Scientist: A leucine on a short helix of the target, the SSCRP protein from leotiomyceta, touches both the second and third helices of a 73-residue minibinder.

The target sequence is: MASEDFVAPLESFPTLQPAFVIKVSIAGQFPCGDIYTGSSLVGVPLGQGTLKSVAGFEPKLDMTLSHGHDWFRIDADKTHARLSVSCIISDKENRSIRLEANGVSQLTPAILGLITGSPDAKTPPFGDGIEQMTITSGHEAYKPLEGMMFACSQRFAISETGQPLAEIRVSRILCGTGDV

The starting binder is: SALKDAMVARMYQLLDELENGGPEIAQAALGELILLIIIFKNIVIAENDSPEIRQKLRDIKDEFQRIVEKKAQ

Here is the predicted structure of the unmutated complex.
């Protein structure tokens, strides 16, 4: 009895398949101030951006940002921020997808420097931000994406020209299978 | 201007609170500093301010970064 722990099979857990990479510029920051939850809200319009699939992911994606915004909320204890992103991303034939993402990022000194525009700001390694993502589109080429869900590694970054960016590595979430 | 001078003075007060205050005071100062730095940056951009005002903003950003990195050690 004392030697019998609860044991369950470690099967049917979801796995991840690399899908696509997003890079988007930060086009502004508009503080809305402290809101009713105790968080600080910042409106963050997105500028130029790209979305490109990795090898092996279908449907193949090679697209640019048409419009996007992040409703960035800094937690009251200032340790984390919440990302709420909505974007329209389009291909060269003007077929669009809607991308919606929600996530959390740690507010490390490196990220605080990026947010406040420190002249010494540098791109931190991935590891501080994570998002979930879904995609909507009625275009036949992109409709399969509506049946998928995605998990994202997100970081804030500085381009070679000094422009602030968000970089996102996106994986498709694959449902666990089997009951063995 | 008097408004910009007041904002700079407030941000330096908050930098002192962030560095030298107890945990609750420093947390509040951090939050206000993030917002004031962003607001002041937006003002500097919108008004295409002088090199002197831009330098004050850079000095504040540098001090902010020094303190947050020190406290993370």
């Amino acid at each position: 009895m004392a030697s019998e722990d609860f044991v369950a099979p470690l099967e049917s857990f979801p796995t991840l398949q690399p899908a696509f990479v997003i890079k988007v510029s930060i086009a502004g920051q508009f503080p809305c101030g402290d809101i009713y939850t105790g968080s600080s809200l910042v409106g963050v319009p997105l500028g130029q951006g790209t979305l490109k699939s990795v090898a092996g992911f279908e449907p193949k994606l090679d697209m640019t940002l048409s419009h996007g915004h992040d409703w960035f909320r800094i937690d009251a204890d200032k340790t984390h921020a919440r990302l709420s992103v909505s974007c329209i991303i389009s291909d060269k034939e003007n077929r669009s997808i809607r991308l919606e993402a929600n996530g959390v990022s740690q507010l490390t000194p490196a990220i605080l420097g990026l947010i406040t525009g420190s002249p010494d700001a540098k791109t931190p390694p991935f590891g501080d931000g994570i998002e979930q993502m879904t995609i909507t589109s009625g275009h036949e080429a992109y409709k399969p994406l509506e049946g998928m869900m995605f998990a994202c590694s997100q970081r804030f970054a500085i381009s070679e020209t000094g422009q602030p960016l968000a970089e996102i590595r996106v994986s498709r979430i694959l449902c666990g299978t089997g009951d063995v | 201007s008097a408004l910009k001078d007041a904002m700079v003075a407030r941000m330096y007060q908050l930098l002192d609170e962030l560095e030298n205050g107890g945990p609750e005071i420093a947390q509040a100062a951090l939050g206000e500093l993030i917002l004031l730095i962003i607001i002041f940056k937006n003002i500097v951009i919108a008004e295409n301010d002088s090199p002197e005002i831009r330098q004050k903003l850079r000095d504040i950003k540098d001090e902010f970064q020094r303190i947050v990195e020190k406290k993370a050690q």

Colleague: That is target Leu112. Every structure and outcome here is a prediction, not a laboratory measurement. Each step mutates the template, meaning the best binder so far, so mutated residues are always the binder's and their contact partners the target's.

Scientist: Binder Ile38, on helix 2, rests against target Gln29 and Pro31. What effect does Ile38Val have on binding?

Colleague: Unfavourable: predicted binding suffers. No reliable bound arrangement emerges. Valine is a carbon shorter and may fall short of those partners.

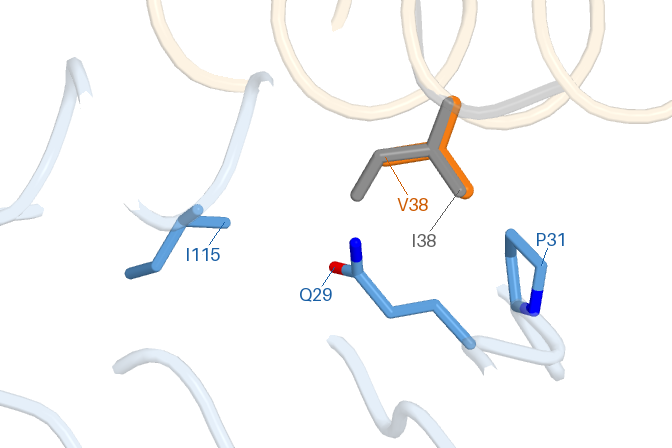
Ile38Val overlaid on the template's pose, with the old side chain gray, the new one orange, and target Gln29, Pro31 and Ile115 blue. Only one of the repeated predictions is pictured each time, with dashes for its possible hydrogen bonds; the text counts only contacts that most of the models share.

Scientist: Is binding gained or reduced with Ile38Trp, at the same spot?

Colleague: Reduced, by prediction, and the binder's placement is again uncertain. Since smaller and larger residues both lose, shape probably matters more than hydrophobic bulk.

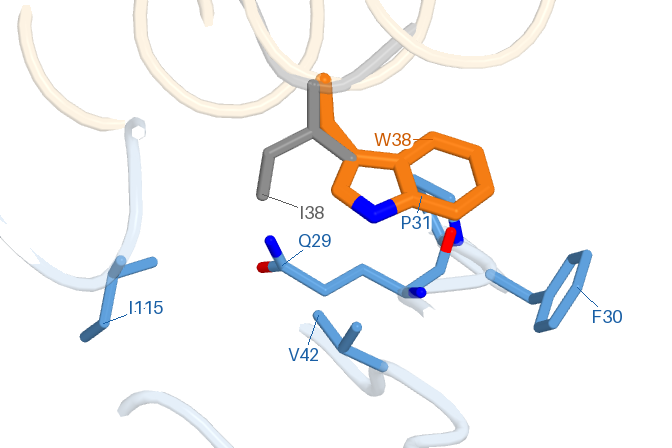
Ile38Trp overlaid on the template's pose, beside target Gln29, Pro31 and Val42.

Scientist: Glu69, on helix 3, only grazes target Pro109. How does Glu69Arg affect the bound state?

Colleague: The modelled bound state is destabilised, with no dependable pose. The charge reverses, but so faint a contact doesn't explain the loss.

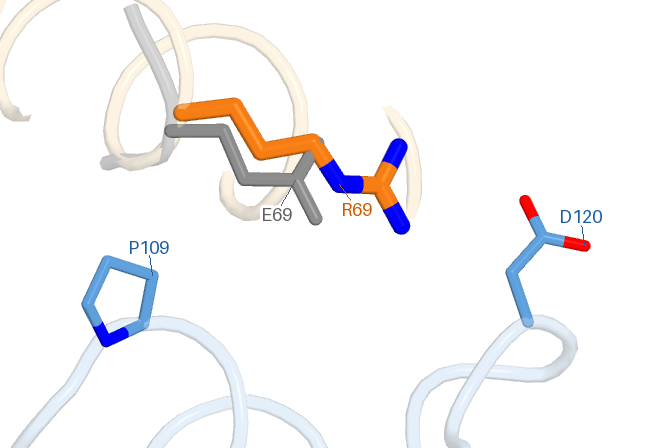
Glu69Arg overlaid on the template's pose, with target Pro109 and Asp120.

Scientist: Phe64, also on helix 3, leans on target Thr116. Characterise the effect of Phe64Leu.

Colleague: Unfavourable: binding is expected to weaken, and the docking becomes unclear. Leucine may be unable to replace the ring's broad surface.

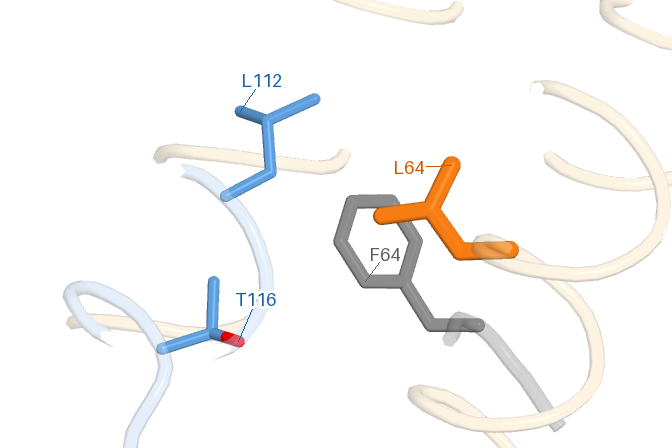
Phe64Leu beside target Leu112 and Thr116.

Scientist: A turn along, Val68 sits against target Pro109 and Leu112. Does Val68Gly gain binding or reduce it?

Colleague: It reduces predicted binding, leaving no trustworthy pose. Glycine removes the side chain and tends to loosen helices, and either could contribute.

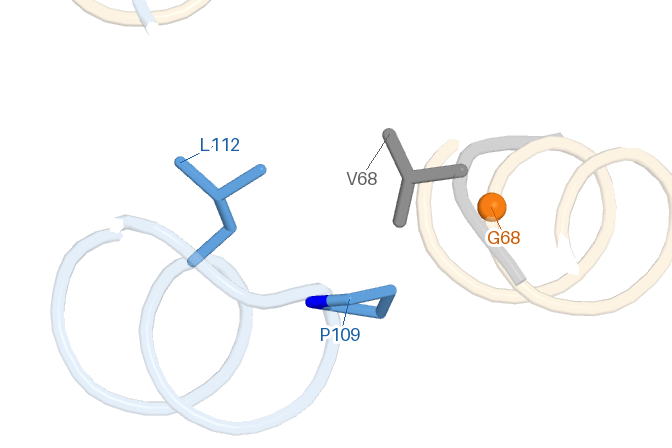
Val68Gly overlaid on the template's pose, near target Pro109 and Leu112.

Scientist: On helix 2, Gln27 contacts target Asp77, while Lys41 brushes Gln29 and the stretch from Ile115 to Gly117. What do Gln27Val and Lys41Arg together do to the bound state?

Colleague: They are predicted to destabilise it. The geometry is unresolved, and neither mutation can be blamed alone. The starting binder remains the template.

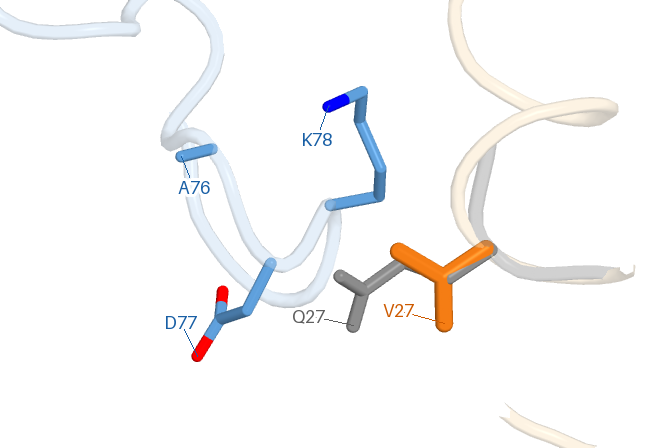
Gln27Val overlaid on the template's pose, by target Ala76, Asp77 and Lys78.

Scientist: Lys61, on helix 3, hydrogen-bonds to the backbone of target Gly117 and touches Pro119. What is the effect of Lys61Gln?

Colleague: Favourable: predicted binding improves greatly, and this becomes the template. Gln61 bonds to the backbones of both Thr116 and Gly117, still touching Pro119. Binder Leu35 also gains contact with target Gly33, and Phe64 with Leu112. A neutral amide, able to donate and accept hydrogen bonds, probably suits this target helix's end without the cost of partly burying a charge.

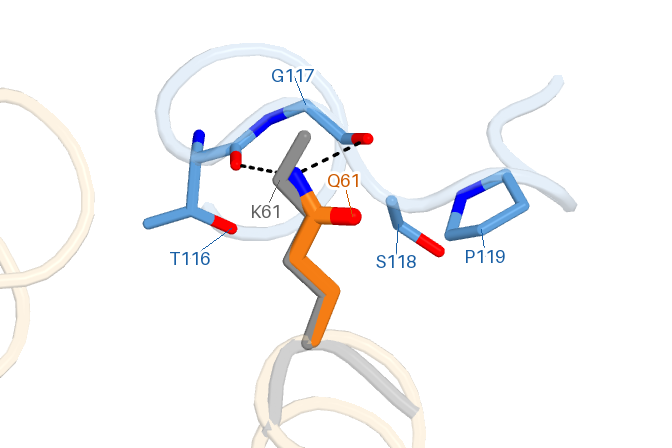
Lys61Gln beside target Thr116, Gly117, Ser118 and Pro119.

Scientist: On helix 2, Ile34 meets target Leu112, and Ile38 meets Gln29 and Pro31. Is binding gained or reduced with Ile34Val plus Ile38Met?

Colleague: Sharply reduced, in the prediction. Val34 touches Thr116 instead of Leu112, while Met38 adds target Val42 and Ile115. Losing Leu112 may hurt, though this step cannot separate the mutations.

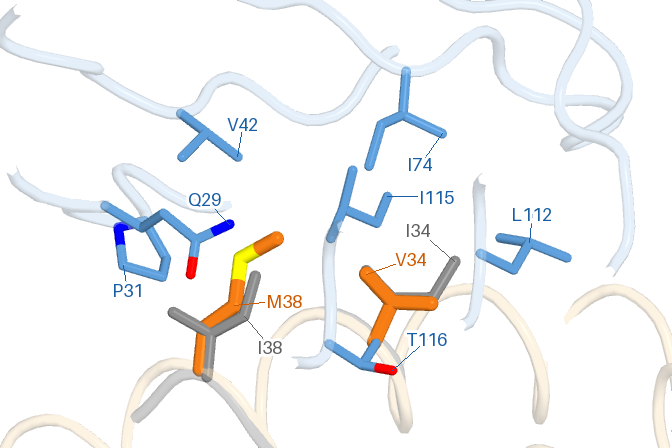
Ile34Val and Ile38Met among target Gln29, Pro31, Leu112 and Thr116.

Scientist: How does Ile38Met alone affect the bound state?

Colleague: The computed complex is destabilised, though less severely, suggesting that Val34 added to the previous loss. Met38 again keeps Gln29 and Pro31 and reaches Val42 and Ile115. Wider contact needn't mean better fit: isoleucine's stiffer, branched shape seems to suit this spot better than flexible methionine.

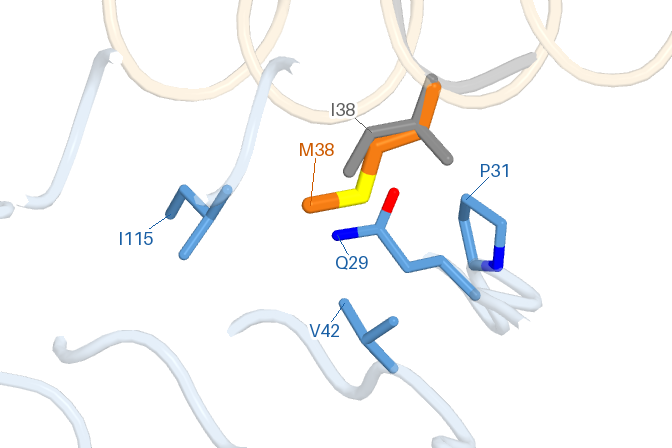
Ile38Met with target Gln29, Pro31, Val42 and Ile115.

Scientist: Gln61 bonds to the target backbone at Thr116 and Gly117. Characterise the effect of Gln61Ser.

Colleague: Unfavourable: predicted binding suffers badly, and the binder cannot be placed with confidence. Serine is probably too short. With lysine also poorer, the position seems to need both reach and a neutral polar tip.

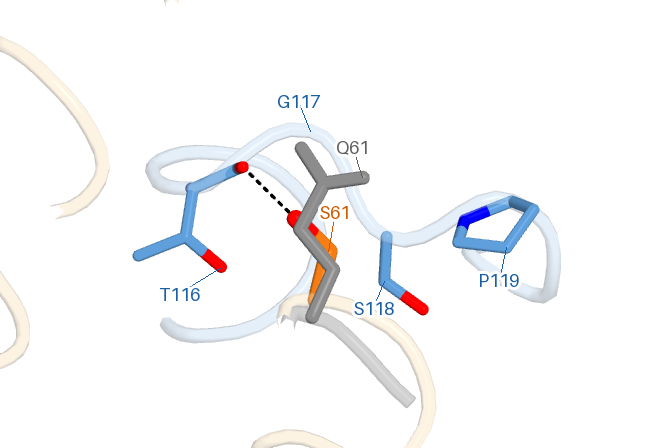
Gln61Ser beside target Thr116, Gly117 and Pro119.

Scientist: In this template, Lys41 hydrogen-bonds to target Gln29. Is binding gained or reduced with Lys41Leu?

Colleague: Predicted binding is greatly reduced, with no clear docking. Leucine cannot form that bond and may leave a polar target group unsatisfied.

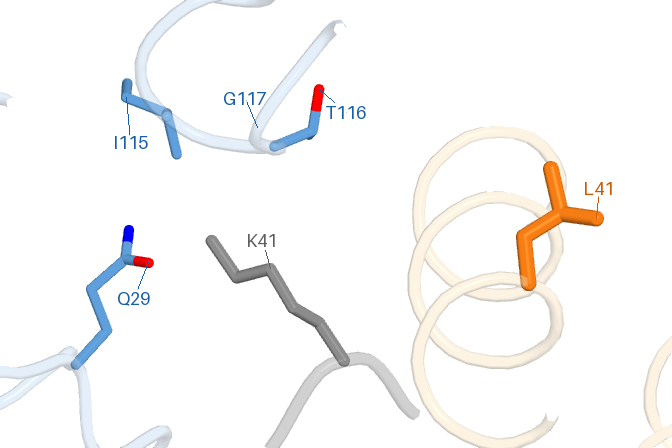
Lys41Leu overlaid on the template's pose, near target Gln29 and Thr116.

Scientist: Gln13, on helix 1, has no lasting contact with the target. What does Gln13Glu do to the bound state?

Colleague: The modelled bound state is essentially unaltered, so the template keeps Gln13. Glutamate finds no partner either, which presumably explains the indifference.

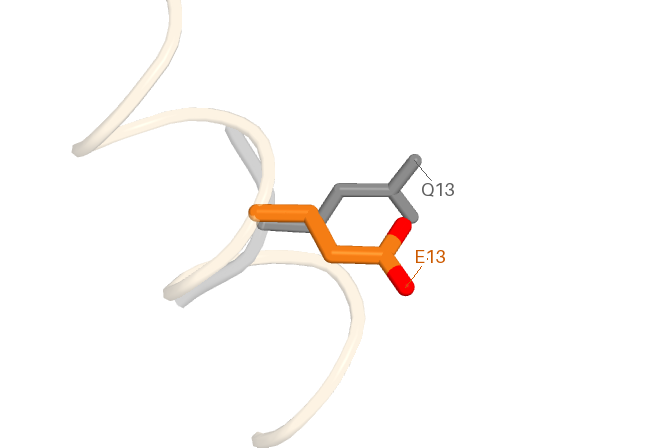
Gln13Glu, with no target residue near enough to draw.

Scientist: Gln65, on helix 3, hydrogen-bonds to the backbone of target Pro109. What effect does Gln65Glu have?

Colleague: Unfavourable: computed binding falls steeply. Glu65 instead touches Gly113 and bonds to Ser118. Glutamate cannot donate a hydrogen bond to a backbone carbonyl, and its charge may be unwelcome near target Asp120.

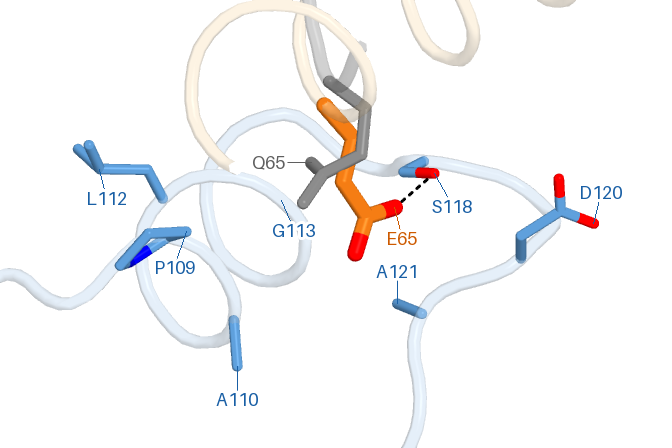
Gln65Glu among target Pro109, Gly113, Ser118 and Asp120.

Scientist: Ile39, on helix 2, lies against target Pro31. Is binding gained or reduced with Ile39Gln?

Colleague: Gained, by prediction, and the mutation joins the template. Gln39 only skims Pro31, while binder Ile34 picks up target Ile74. A polar residue may suit this edge, but the contacts don't fully explain the gain.

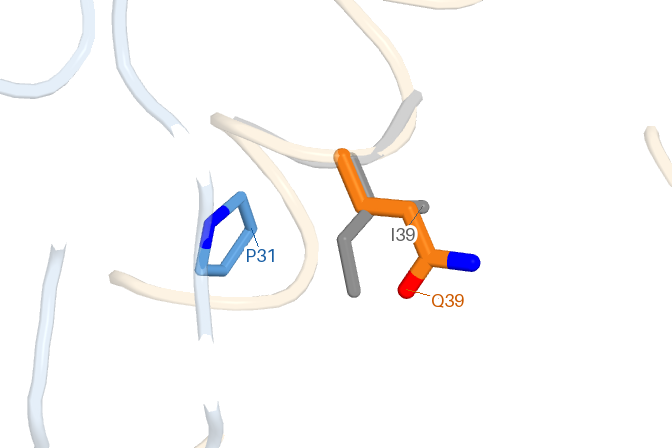
Ile39Gln beside target Pro31.

Scientist: Ile34 now touches target Ile74 and Leu112, and Asp62, on helix 3, lies near the like-charged target Asp120. How do Ile34Tyr and Asp62Ser together affect the bound state?

Colleague: The predicted bound state is stabilised, and both are carried forward. Tyr34 keeps those partners, adds Phe72, Ile115 and Thr116, and hydrogen-bonds to Gln29. Ser62 just grazes Pro119. The binder shifts, its Gln27 leaving target Asp77 to bond with the backbones of Lys78 and Leu107. Fuller packing and relief of charge repulsion are both plausible, so neither mutation gets sole credit.

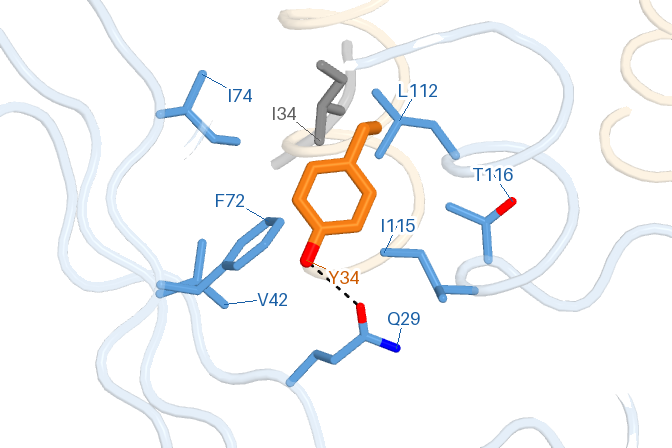
Ile34Tyr among target Gln29, Phe72, Ile74, Leu112 and Ile115.

Scientist: With Tyr34 spanning that hydrophobic patch and target Gln29, what is the effect of Tyr34Trp?

Colleague: Unfavourable: binding is expected to suffer heavily. Trp34 reaches target Ser40 and Val42 but loses Gln29, Leu112 and Thr116. The binder moves again, and its Gln27 gives up the new backbone bonds and returns to Asp77. The larger ring, lacking tyrosine's hydroxyl, probably cannot sit the same way.

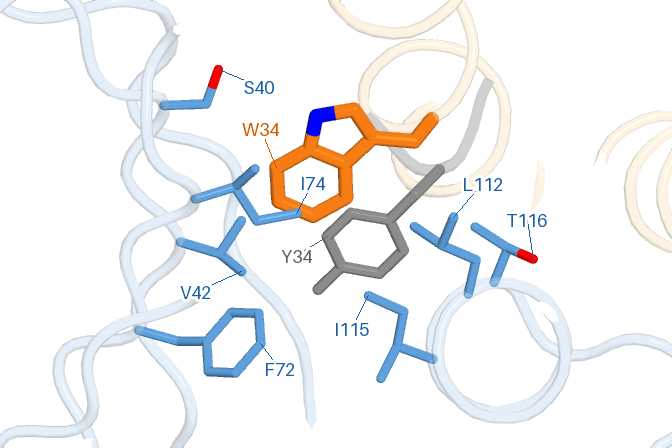
Tyr34Trp among target Ser40, Val42, Phe72 and Ile74.

Scientist: Ile37, on helix 2, rests on target Thr116. Is binding gained or reduced with Ile37Tyr?

Colleague: Predicted binding is reduced. Tyr37 still touches only Thr116. Amid gains and losses elsewhere, binder Tyr34 leaves target Phe72 and Gln61 loses a backbone hydrogen bond with Ser118. The ring may disturb its neighbours without finding a new partner.

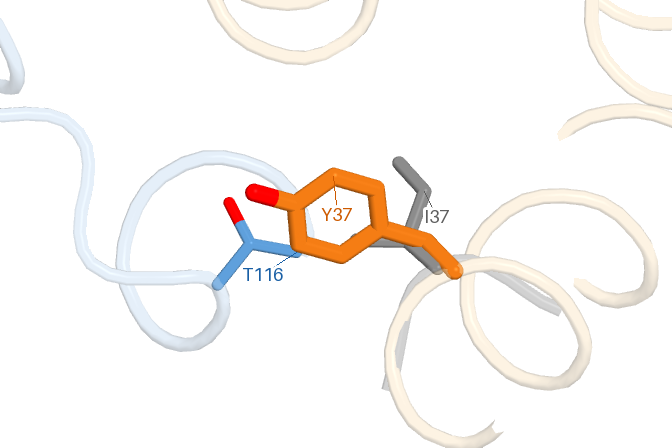
Ile37Tyr beside target Thr116.

Scientist: Which design ranks highest overall?

Colleague: The template carrying Ile34Tyr, Ile39Gln, Lys61Gln and Asp62Ser. Its predicted binding is far better than the starting binder's, and its interface is modelled with confidence.

Its sequence is: SALKDAMVARMYQLLDELENGGPEIAQAALGELYLLIIQFKNIVIAENDSPEIRQKLRDIQSEFQRIVEKKAQ

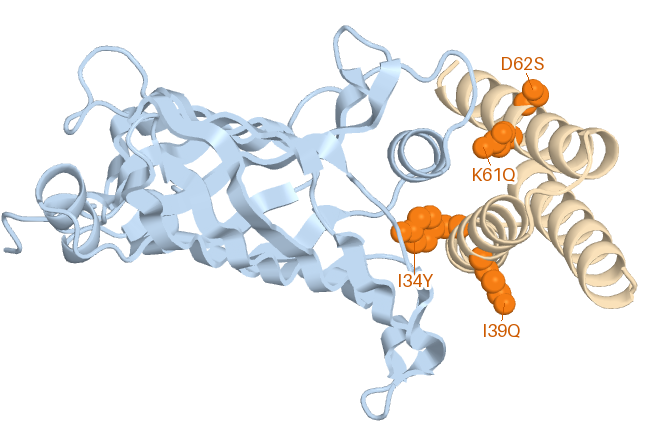
The whole final complex, with the target pale blue, the binder pale orange and side chains that differ from the start as orange spheres.

Scientist: So what does this target want from a binder?

Colleague: The predictions favour a closely fitted hydrophobic centre, bordered by hydrogen bonds to the target's backbone. On binder helix 2, Tyr34 covers target Phe72, Ile74, Leu112 and Ile115 while bonding to Gln29, with isoleucine preferred at 37 and 38. On helix 3, aromatic Phe64 and compact Val68 cover the target helix around Leu112 and Pro109.

At the border, they favour glutamine at 61 for the target's Thr116 backbone, and retaining Lys41 and Gln65. Binder Gln27 and Asn42 supply further backbone bonds. Glutamine suits 39, and serine suits 62, at least alongside Tyr34.

They argue against shrinking 38, 61, 64 or 68, and against tryptophan at 34 or 38, methionine at 38, tyrosine at 37, leucine at 41 and arginine at 69. Acidic side chains near target Asp120 are probably best avoided too.